A nanobody against a bacterial glyoxalase

The nanobody covers a patch of strands and loops toward the C-terminal end of a bacterial glyoxalase. Aromatic side chains and a proline make up much of this surface, with an arginine beside them and an acidic tail nearby.

Target sequence: MGQLHHGFNYIELPSTNNAAMKQFYGAAFGWTFEDWGPTYVAIHVAGVDGGFDQESDRKPSDQGSLVILYSDDLLASEASIRSAGAEVSMPAYDFPGGRRFHFKDPSGNELAVWSAKPVMEAEG

Starting nanobody: QVQLVESGGGLVQAGGSLRLSCAASGYTSSINSMGWYRQAPGKERELVAGIVFSDGIRYYADSVKGRFTISRDNAKNTVYLQMNSLKPEDTAVYYCAAFVGVSAAKSYWGQGTQVTVSS

Every structure here is computed, and every effect on binding is a prediction drawn from the modelled interface, not a measurement. Residues are numbered sequentially along each chain, not by an antibody scheme, and all mutations are in the nanobody.

At the start, the nanobody's S33, L47, V52, Y59 and F99 gather around target P96, while its Y37 hydrogen-bonds to the backbone of target D94. CDR3 reaches target F95, R100 and W114. CDR2 and the adjoining framework follow the target's tail, where nanobody K65 forms salt bridges with E121 and E123.

1. Is binding enhanced by G50→Y + Y59→F? No, it is predicted to be diminished. In CDR2, G50 only grazes target P96, while Y59 lies against P96, G97, P118 and M120 to A122. The variant has no reliable pose. A ring in place of glycine may crowd the proline, though the lost hydroxyl at 59 could also matter.

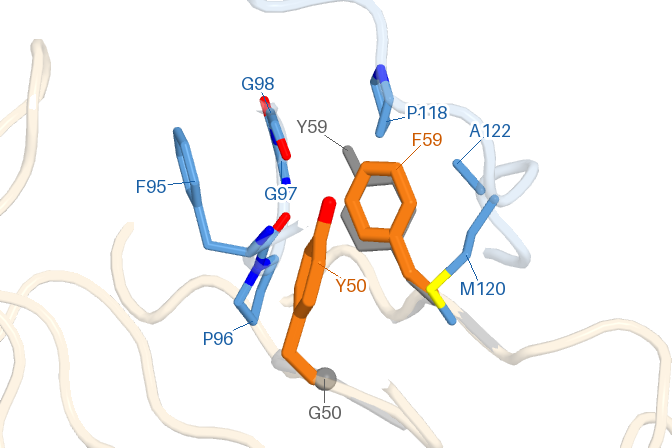
G50→Y + Y59→F laid onto the earlier pose near target P96, G97 and M120, with old side chains gray, new ones orange and target residues blue. Throughout, dashed lines are the polar contacts of just the one model drawn; some don't hold up in repeat predictions, and the text doesn't count them.

2. Would S33→M + A105→Y bind less well than the best design so far? Yes, less well, by the prediction. S33 in CDR1 rests on target P96, and A105 in CDR3 just brushes target R100. Both replacements are much larger and may not fit, but the variant cannot be placed with confidence.

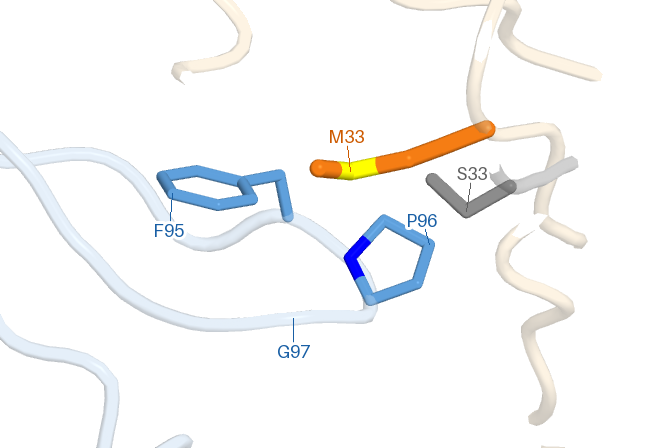
S33→M beside target F95, P96 and G97.

3. What's the verdict on G50→Y + I57→M + R58→S? Unfavourable, with much weaker predicted binding. In the starting CDR2, I57 leans on target A122 and R58 makes a backbone-to-backbone hydrogen bond with target E123. No dependable pose emerges. Serine could in principle keep that bond, so suspicion falls more on the tyrosine next to target P96.

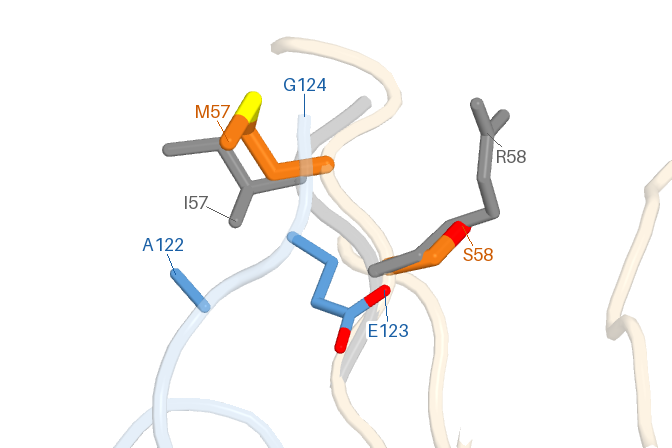
I57→M + R58→S laid onto the earlier pose, by target A122 and E123.

4. Tighter or looser binding after Y59→V + V102→A? Neither, really: the prediction is about the same, and the starting design stays. V59 keeps target P96, M120 and A122 but gives up G97, P118 and E121. In CDR3, A102 still meets target W114, as valine does. Smaller hydrophobic side chains seem sufficient here, at least as a pair.

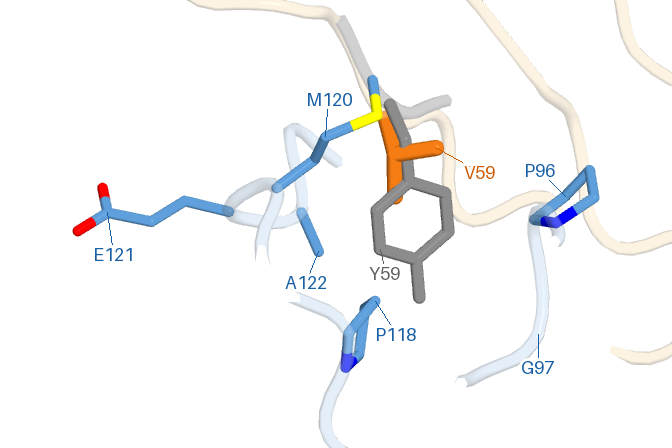
Y59→V among target P96, P118, M120 and A122.

5. Does R58→F + Y59→F enhance binding? No, the model has it diminished. The original pair holds the target's tail, through R58's backbone bond to E123 and Y59's broad packing, and the variant's placement is uncertain. Losing a positive charge near the acidic tail might contribute, but the old contacts don't explain the drop.

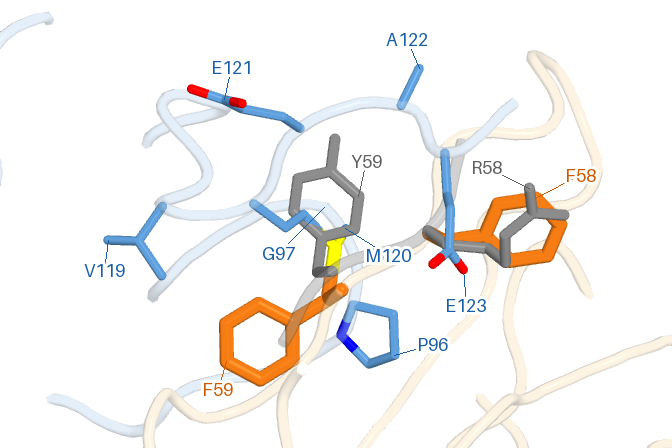
R58→F + Y59→F near target P96, M120, E121 and E123.

6. Would G50→K + R58→Q + S103→G bind less well? Yes, far less well in the prediction. S103 in CDR3 sits against target W114 and hydrogen-bonds through its backbone to target R100. Glycine may loosen that loop, while lysine at 50 brings a long, charged chain toward the nonpolar target P96. With no trustworthy pose, these effects cannot be separated from the change at 58.

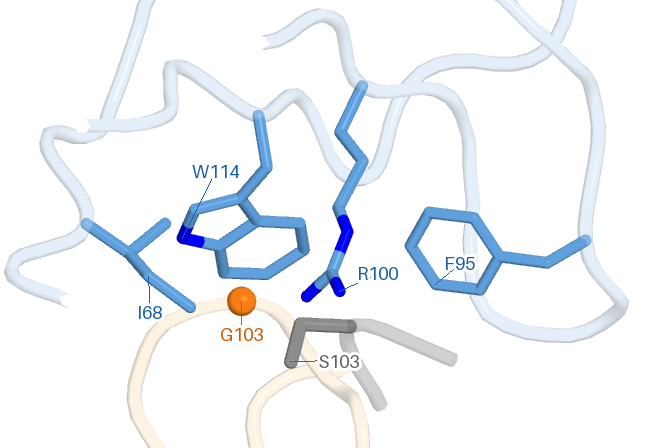
S103→G beside target I68, F95, R100 and W114.

7. What's the verdict on S33→V + G50→I + Y59→M? Unfavourable, with a large predicted loss. All three original residues touch target P96, G50 only lightly, and the variant finds no convincing pose. Hydrophobic side chains generally suit a proline, but branched ones at 33 and 50 may overfill the space around it.

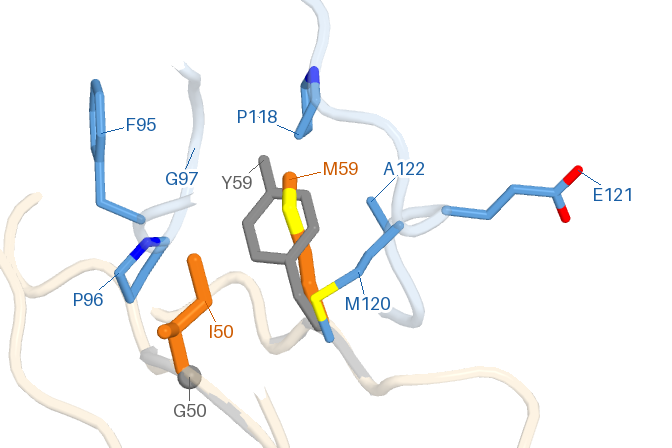
G50→I + Y59→M laid onto the earlier pose, around target F95, P96 and M120.

8. Tighter or looser after G50→R + R58→L? Much looser, the model predicts. Leucine retains the backbone atoms with which R58 bonds to target E123, whereas arginine at 50 adds bulk and charge beside target P96. That makes 50 the likelier cause, although no firm pose is available to check.

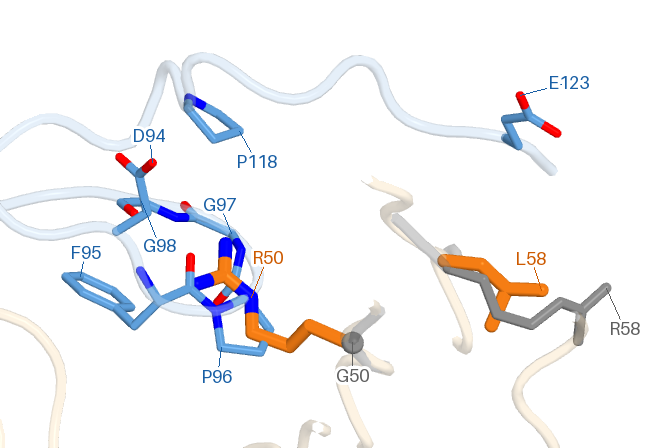
G50→R + R58→L laid onto the earlier pose, near target D94, P96 and E123.

9. Is binding enhanced by G50→A + Y59→I? No, it is expected to be diminished, and the pose is again uncertain. Isoleucine replaces the tyrosine spanning target P96 and the tail, yet it resembles the valine tolerated in variant 4. This hints that even a methyl group at 50 is unwelcome next to that proline.

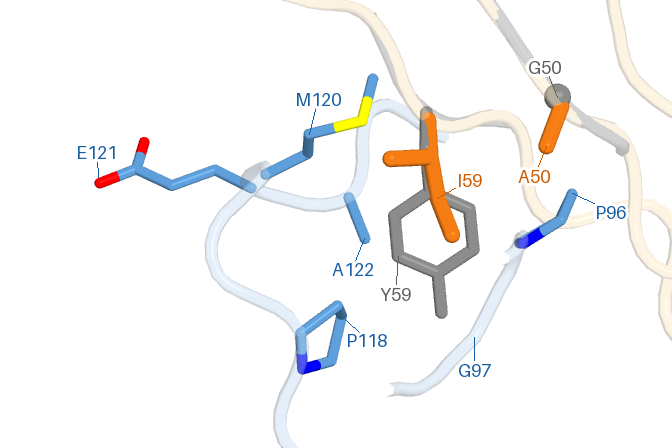
G50→A + Y59→I laid onto the earlier pose, by target P96, G97 and M120.

10. Would G50→V + R58→N + A105→E bind less well? Yes, the computed binding is far weaker. Glutamate at 105 could in principle pair with target R100, which alanine scarcely reaches, and asparagine could keep the backbone bond to target E123. No reliable pose shows either happening. Valine may be another poor fit beside target P96.

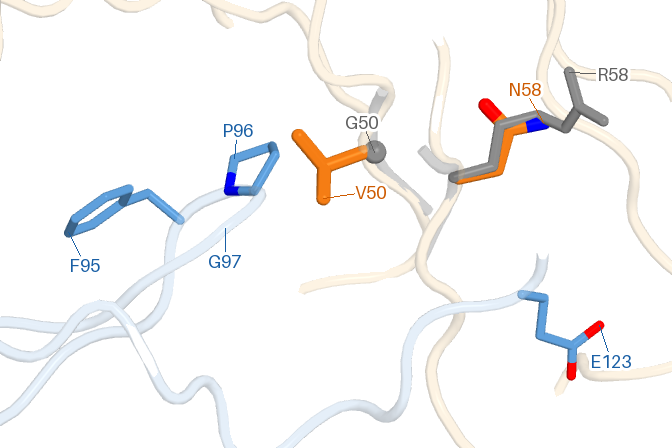
G50→V + R58→N laid onto the earlier pose, near target F95, P96 and E123.

11. What's the verdict on S33→Y + G50→Y + A104→Y? Unfavourable: predicted binding falls steeply. A104 in CDR3 nestles against target F95, and S33 and G50 adjoin target P96. The model cannot settle on a pose, plausibly because three large rings replace small residues at close quarters.

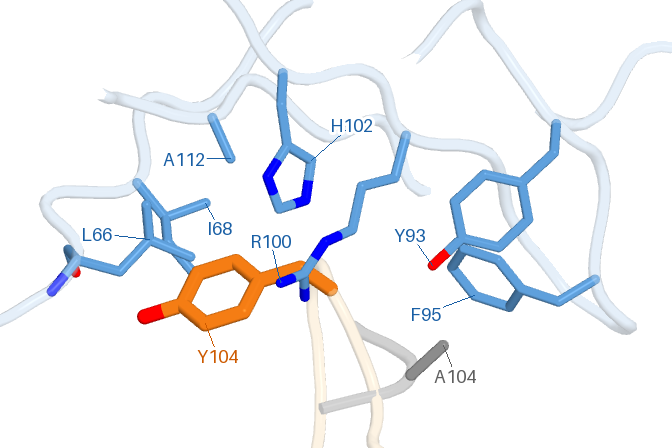
A104→Y laid onto the earlier pose, among target I68, Y93, F95 and R100.

12. Tighter or looser after I51→V + I57→R + S103→T? Much tighter in the prediction, and this becomes the best design so far. T103 keeps serine's backbone bond to target R100 and its contact with W114, and adds a further hydrogen bond to R100. Threonine's hydroxyl and methyl plausibly suit an arginine next to an aromatic ring. In CDR2, V51 grazes target P96 as isoleucine does, while R57 gives up target A122 and only skims V119, though its charge may suit the acidic tail. Elsewhere, the nanobody loses L47's contact with target D94, Y59's with G97 and R58's backbone bond to E123. The added hydrogen bond is the most visible gain, but no single mutation can be credited.

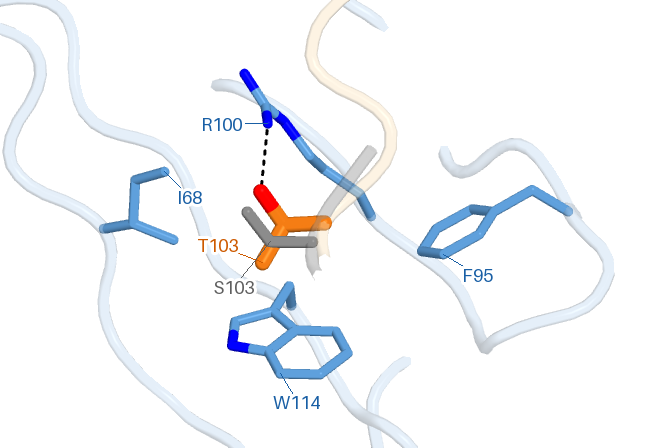
S103→T beside target I68, F95, R100 and W114.

13. Does Y59→F + A104→F enhance binding over this new design? No, it is predicted to be greatly diminished. Beforehand, Y59 rests on target M120, and A104 touches target F95 while its backbone hydrogen-bonds to target Y93. The variant has no dependable pose. A ring at 104 may push CDR3 away, although Y59→F also appears in two earlier weakened variants.

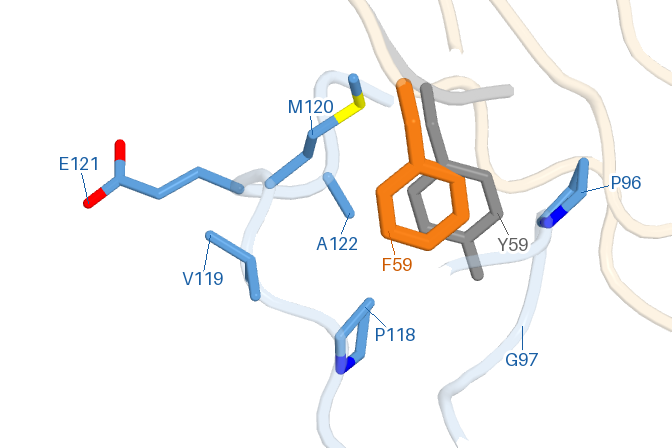
Y59→F near target P96, P118 and M120.

14. Would V51→A + T103→Y bind less well than the best design so far? Yes, far less well, as modelled. Y103 retains the backbone bond to target R100 and the contact with W114 but loses threonine's additional hydrogen bond. A51 still just brushes target P96. The lost bond is a plausible cause, though shrinking 51 could also unsettle CDR2.

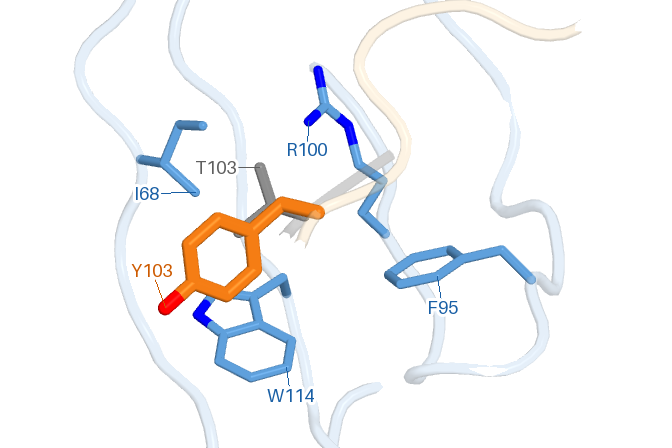
T103→Y beside target F95, R100 and W114.

15. What's the verdict on T103→G + A104→V? Unfavourable, with much weaker computed binding and no secure pose. Glycine removes the side chain that engages target R100 and W114. Valine adds branching where alanine fits against target F95 and bonds to Y93. Either could dislodge this part of CDR3.

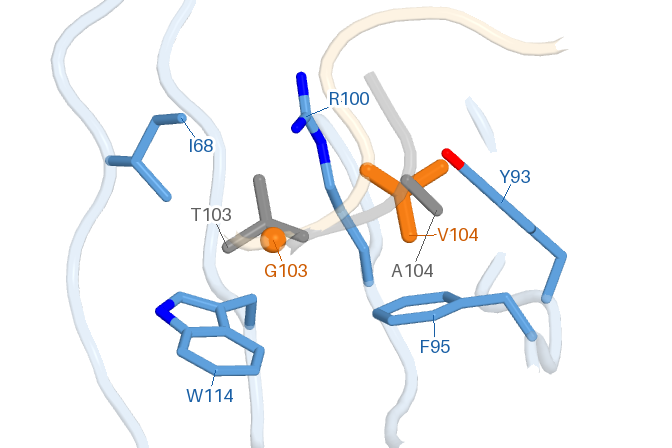
T103→G + A104→V among target Y93, F95, R100 and W114.

16. Tighter or looser after V51→H + R58→G? Tighter, by the prediction, and both mutations are kept. H51, like valine, hardly contacts target P96. Whereas R58 only skims target M120 and E121, G58 restores the backbone-to-backbone hydrogen bond with E123. The nanobody's Y60 gains a similar bond with target E121, its Y59 meets A122, and its L47 regains D94. Glycine's flexibility may let CDR2 lie closer along the tail, though histidine's share is unknown.

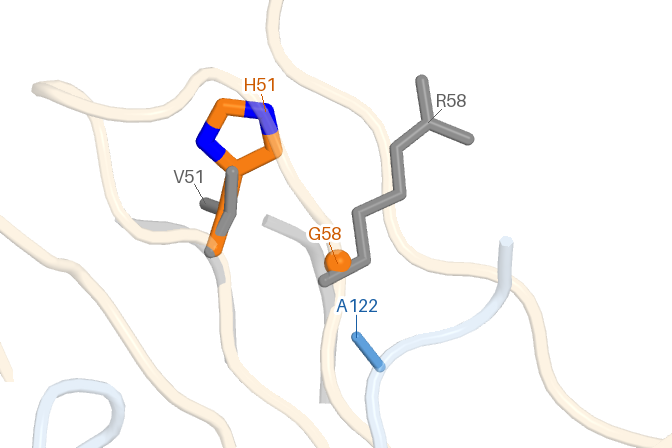
V51→H + R58→G near target A122.

The best design overall is variant 16, which differs from the start by I51→H + I57→R + R58→G + S103→T. Its predicted binding is far better than the starting nanobody's, and the modelled interface is moderately confident.

Final nanobody: QVQLVESGGGLVQAGGSLRLSCAASGYTSSINSMGWYRQAPGKERELVAGHVFSDGRGYYADSVKGRFTISRDNAKNTVYLQMNSLKPEDTAVYYCAAFVGVTAAKSYWGQGTQVTVSS

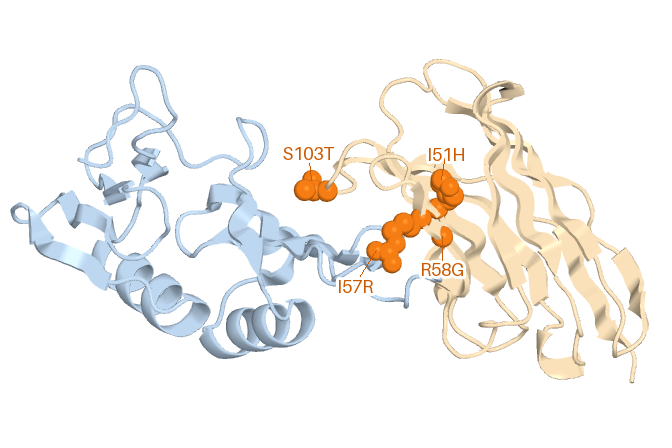
The final complex, with the target pale blue, the nanobody pale orange and the side chains that differ from the start as orange spheres.

What does this target want from a binder? The predictions favor a close, largely hydrophobic fit around target F95 and P96, supplied by the nanobody's L47, V52 and F99 along with the small S33 and A104, and supported by Y37's hydrogen bond to the backbone of target D94. At target R100 and W114, they favor a compact hydrogen-bonding side chain, threonine, at binder position 103, with a small hydrophobic one at 102.

Along the target's tail, the favored design uses backbone hydrogen bonds from G58 and Y60, packing from Y59 (valine is tolerated in one pairing), and a salt bridge from K65 to target E121. The nanobody's D62 remains near that same glutamate, a possible source of repulsion.

The predictions argue against any side chain at binder position 50, larger residues at 33 or 104, phenylalanine at 59, and glycine or tyrosine at 103. Because every variant combines mutations, these preferences are inferences, with the most repeated evidence behind keeping glycine at 50.